Researcher: Which surface of the target, a cyanobacterial cyclase/dehydrase, does this nanobody cover?

The target sequence is: MMPVAAAAPAARVLLKGKDGTYTASMFVATTPKRAWAVLTNYEGLAGQLPDLKASKLLKRQGNKLELQHTYQAPYTFGRRIQATLEMTETPIRKLSYTLIRGDQIRRLQGSWTITPVQGGVQLRHQIQVDPEVPALMRPIYNDLFETNLQQSMQILRKLMEQPG

The starting nanobody is: DVQLVESGGGLVHPGGSLRLSCAASGRTSGIFLTGWFRQAPGKDREFVAAILWRSDSAYYADSVQGRFTISRDNDKNSVYLQMNSLKPEDTAVYYCAAAAGRRRGGYVIFHYYWGRGTQVTVSS

Modeller: It covers a target loop bearing Pro74 and Phe77, plus a largely hydrophobic helical surface including Met137, Ile140 and Leu144. Numbering is sequential along each chain, with no antibody scheme. All structures and binding effects described here are predicted rather than measured.

Researcher: What does the swap Tyr59Met do in the binder's CDR2?

Modeller: The calculation rates it about level with the parent sequence, our best design so far, so Tyr59 stays. Both side chains lie against the target's Leu136, Met137 and Ile140, suggesting that this patch accepts nonpolar cover without needing a ring.

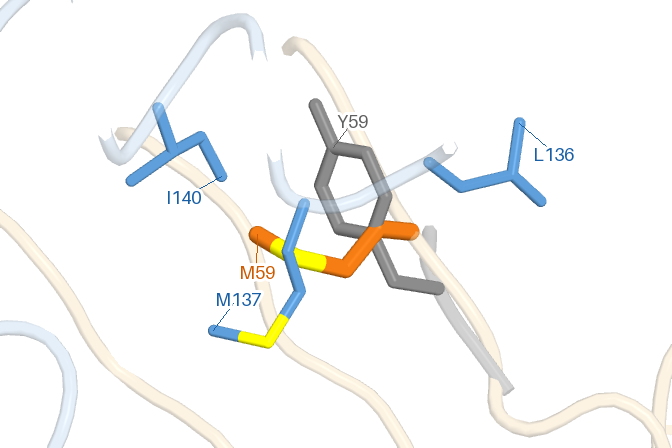
Tyr59Met beside target Leu136, Met137 and Ile140, with the old side chain gray, the new one orange and target residues blue. The close-ups each come from a single predicted structure, whose polar contacts are dashed; a bond that most other predictions lack is treated as absent in the text.

Researcher: And Ala97Tyr, in CDR3?

Modeller: That mutant is predicted to bind worse and is dropped. Alanine's methyl group rests against target Phe77. Tyrosine may be too large there, though the mutant has no reliable pose to confirm crowding.

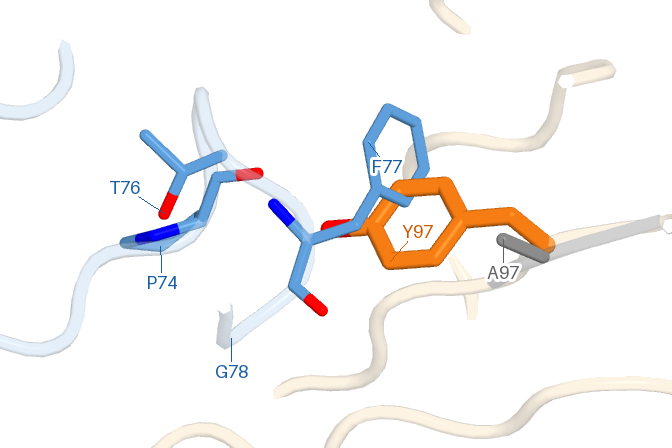
Ala97Tyr overlaid on the parent pose, with target Pro74, Thr76, Phe77 and Gly78.

Researcher: How does Leu52Ser fare in CDR2?

Modeller: Predicted binding is essentially unchanged, and leucine stays. Leucine sits against target Ile140, which the small, polar serine only grazes. That contact seems to contribute little.

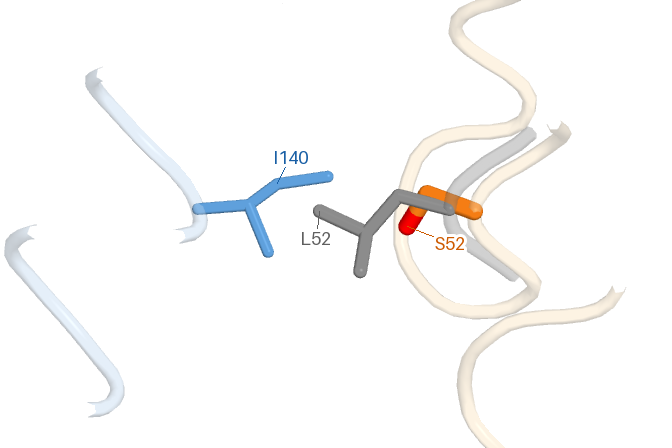
Leu52Ser beside target Ile140.

Researcher: What about Leu33Pro, in CDR1?

Modeller: The calculation disfavors it, so we keep Leu33, another neighbor of target Phe77. The mutant's placement is uncertain. Proline has less reach and restricts the backbone, either of which could disturb the fit around that ring.

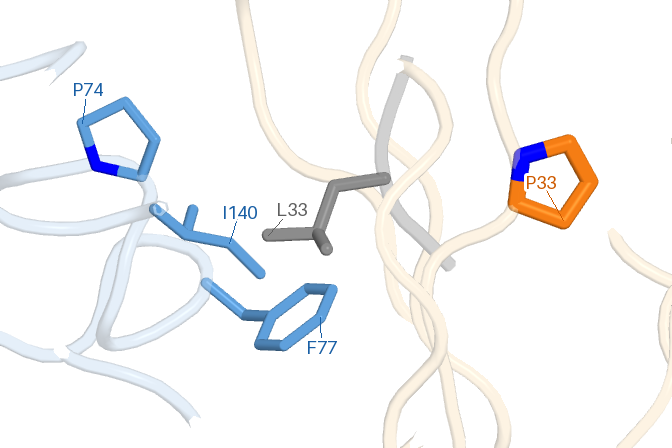
Leu33Pro overlaid on the parent pose, with target Pro74, Phe77 and Ile140.

Researcher: Suppose CDR3 takes Ala97His/Tyr112Trp?

Modeller: The pair is predicted to bind worse, and neither swap is kept. Binder Tyr112 spreads across the target loop at Gln72, Ala73, Pro74, Phe77 and Gly78, while Ala97 meets Phe77. The new contacts are unresolved. Histidine, like tyrosine, may overfill position 97, but the tryptophan could also be responsible.

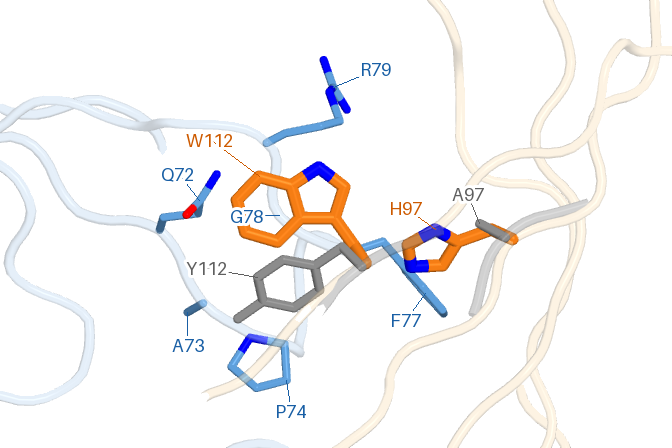
Ala97His/Tyr112Trp overlaid on the parent pose, with target Gln72, Ala73, Pro74, Phe77, Gly78 and Arg79.

Researcher: What happens with Gly35Ile, in CDR1?

Modeller: It is disfavored by the calculation, and glycine remains. Gly35 only brushes target Phe77. No dependable pose emerges with isoleucine, but its branched side chain plausibly takes space that the target's ring needs.

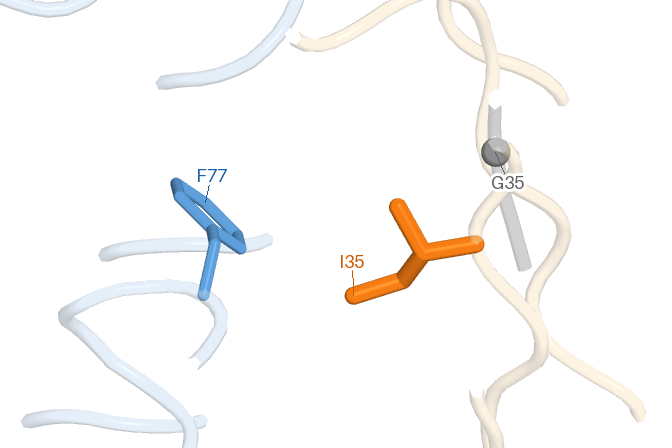
Gly35Ile beside target Phe77.

Researcher: And Ala99Val, in CDR3?

Modeller: This mutant is predicted to bind better and becomes the parent sequence. Alanine scarcely reaches target Pro74 and Phe77, whereas valine nestles against both. Its added methyl groups probably fill a small hydrophobic gap. Meanwhile, binder Phe32 gives up its contact with Pro74.

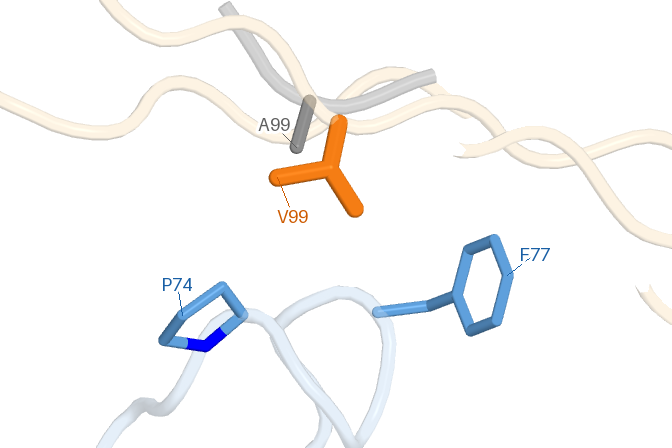
Ala99Val beside target Pro74 and Phe77.

Researcher: What comes of Gly35Phe/Tyr59Asn?

Modeller: Predicted binding is far worse, so both are discarded. In the parent sequence, Gly35 lies at the edge of target Phe77 and Tyr59 covers target Leu136 and Met137. The mutant cannot be placed reliably. Phenylalanine may crowd the loop, and asparagine may cover the nonpolar helix poorly, but their effects cannot be separated.

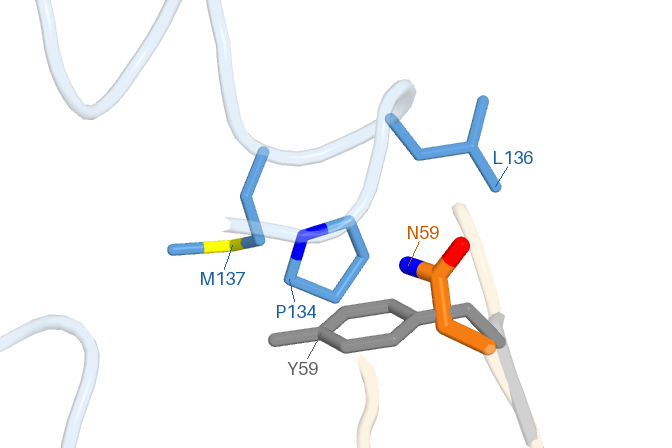
Tyr59Asn overlaid on the parent pose, with target Pro134, Leu136 and Met137.

Researcher: How about Val99Met/Val108Glu, both in CDR3?

Modeller: The calculation disfavors the pair, and both valines stay. Val99 fits against target Pro74 and Phe77, and Val108 makes a backbone hydrogen bond to target Gln151. With no trustworthy mutant pose, we can only infer that methionine is too long or that glutamate's charge is unwelcome.

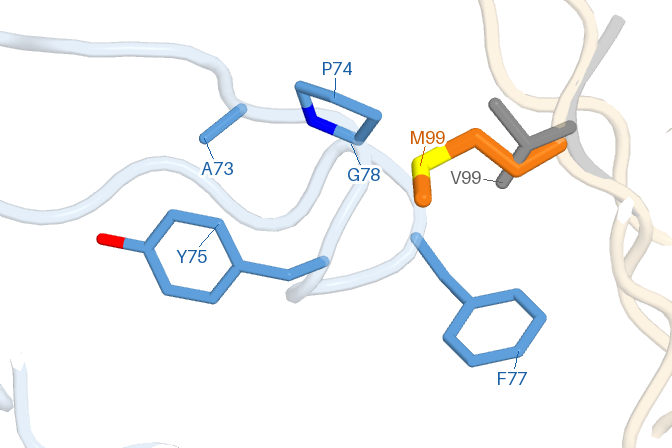
Val99Met overlaid on the parent pose, with target Ala73, Pro74, Tyr75, Phe77 and Gly78.

Researcher: What does Phe110Tyr do in that same binder loop?

Modeller: It is favored by the calculation and joins the parent sequence. Either ring lies against target Pro74 and Leu144, bridging loop and helix. Tyrosine adds a hydroxyl, but no new hydrogen bond is evident. Binder Leu33 gains contact with target Ile140, so a subtle shift may help, though the contacts at 110 do not explain the gain.

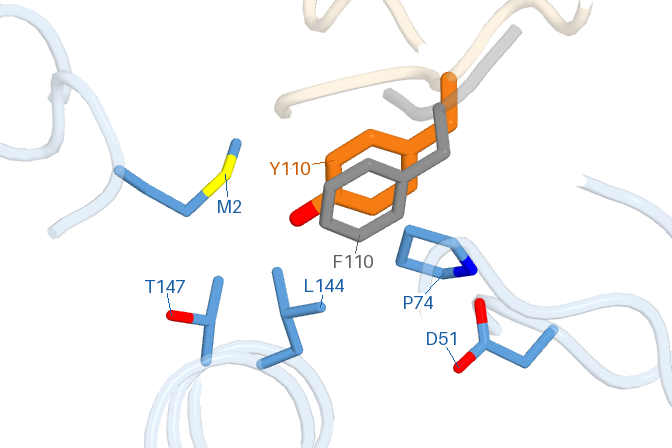
Phe110Tyr among target Met2, Asp51, Pro74, Leu144 and Thr147.

Researcher: And Ala50Leu/Tyr110Ile?

Modeller: That mutant is predicted to bind far worse and is set aside. Ala50, in the binder's CDR2, adjoins target Phe77, while Tyr110 spans target Pro74 and Leu144. Where the replacements sit is unclear. Leucine could crowd Phe77, isoleucine could lack the ring's reach, or both.

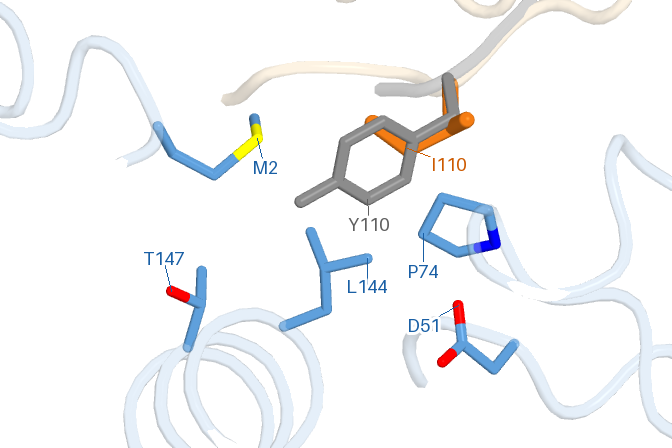
Tyr110Ile overlaid on the parent pose, with target Met2, Asp51, Pro74, Leu144 and Thr147.

Researcher: What about Leu33Met/Tyr110Trp?

Modeller: It comes out about even in the calculation, so the parent sequence stands. Tryptophan keeps the contacts with target Pro74 and Leu144, consistent with an aromatic ring suiting this position. Methionine retains target Phe77 but loses Ile140, which binder Phe32 picks up.

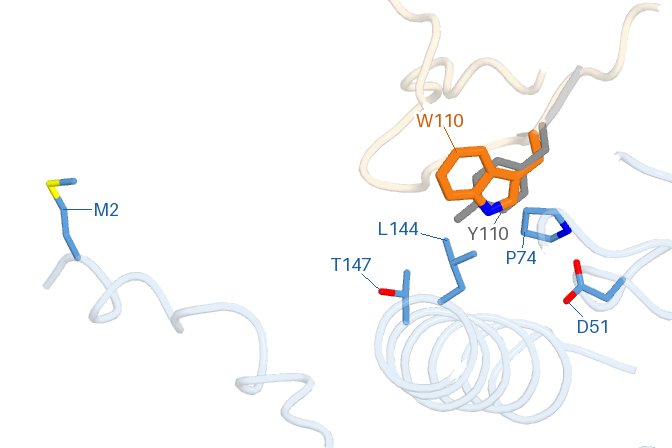
Tyr110Trp among target Met2, Asp51, Pro74, Leu144 and Thr147.

Researcher: How does Leu52Val/Gly101Arg compare?

Modeller: It is predicted to bind better, and both swaps are carried forward. Valine preserves the contact with target Ile140. In CDR3, Gly101 has no stable partner, while arginine lightly touches target Asp143 and Leu144. Binder Phe32 also replaces Leu33 against Ile140. Attraction between arginine and aspartate is plausible, but the contact is marginal and neither swap is assessed alone.

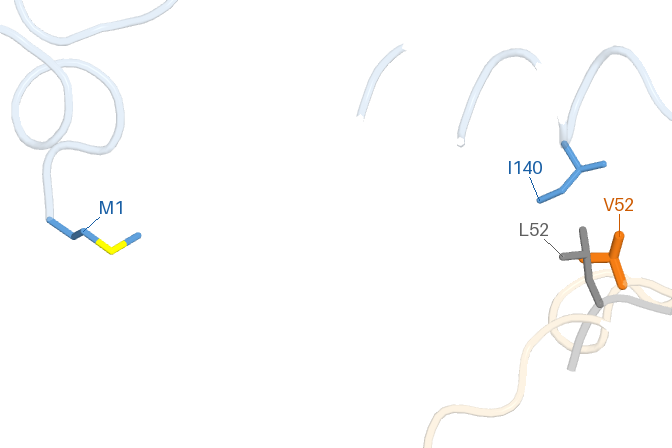
Leu52Val beside target Met1 and Ile140.

Researcher: And Val52Gln?

Modeller: The prediction hardly moves, and valine stays. Glutamine also leans on target Ile140, presumably through its methylene groups. Together with the serine mutant, this suggests a tolerant position.

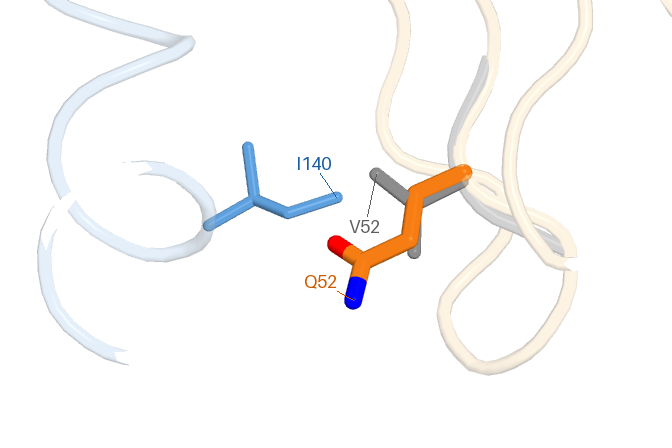
Val52Gln beside target Ile140.

Researcher: What happens with Phe32Val/Val52Ile?

Modeller: The calculation strongly disfavors it, and neither swap is kept. Phe32, in the binder's CDR1, covers target Ile140 and Leu144, but valine there makes no lasting contact. Ile52 still meets Ile140. Target Arg79 also loses its packing with binder Phe37 and its backbone hydrogen bond with binder Arg45. Removing the ring is the likelier cause, given the tolerance at 52, though the pair does not isolate it.

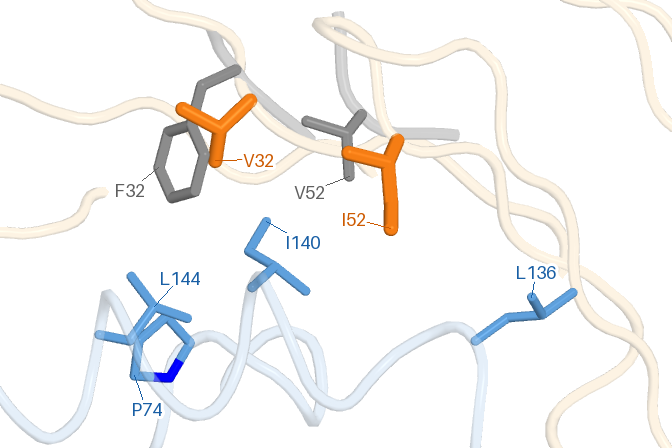
Phe32Val/Val52Ile with target Pro74, Leu136, Ile140 and Leu144.

Researcher: Which design is best overall?

Modeller: The one carrying Leu52Val/Ala99Val/Gly101Arg/Phe110Tyr. It is predicted to bind far better than the start, with a confidently modelled interface.

Its sequence is: DVQLVESGGGLVHPGGSLRLSCAASGRTSGIFLTGWFRQAPGKDREFVAAIVWRSDSAYYADSVQGRFTISRDNDKNSVYLQMNSLKPEDTAVYYCAAVARRRRGGYVIYHYYWGRGTQVTVSS

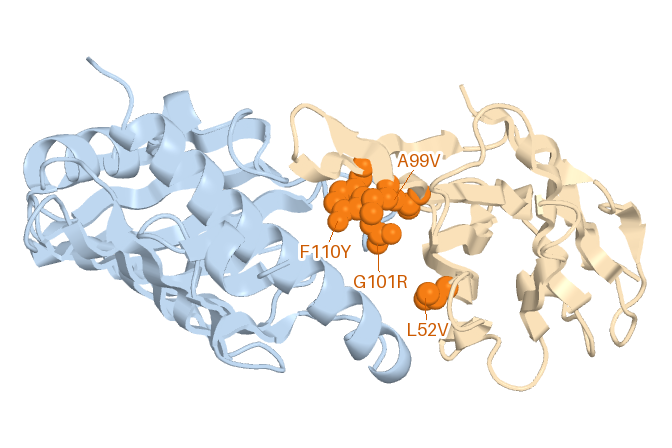
The final complex, target pale blue and binder pale orange, with the Leu52Val/Ala99Val/Gly101Arg/Phe110Tyr side chains as orange spheres.

Researcher: So what does this target want from a binder?

Modeller: The predictions favor a close hydrophobic fit around target Phe77. Binder Leu33, Phe37, Tyr112 and Trp114 supply the larger walls, Gly35, Ala50 and Ala97 appear to leave room, and valine suits position 99 better than alanine. Along the target's helices, they favor aromatic binder residues at 32, against Ile140 and Leu144, and at 110, where tyrosine links Leu144 to Pro74. Binder Tyr107 covers target Gln151 and Ile155, while Arg45 and Val108 provide backbone hydrogen bonds. Position 52 accepts varied side chains, and 59 tolerates methionine.

The predictions argue against bulk at binder positions 35 and 97 and proline at 33. Less certainly, since the evidence comes from paired swaps, they also discourage enlarging 50, going beyond valine at 99, or removing the rings at 32 and 110.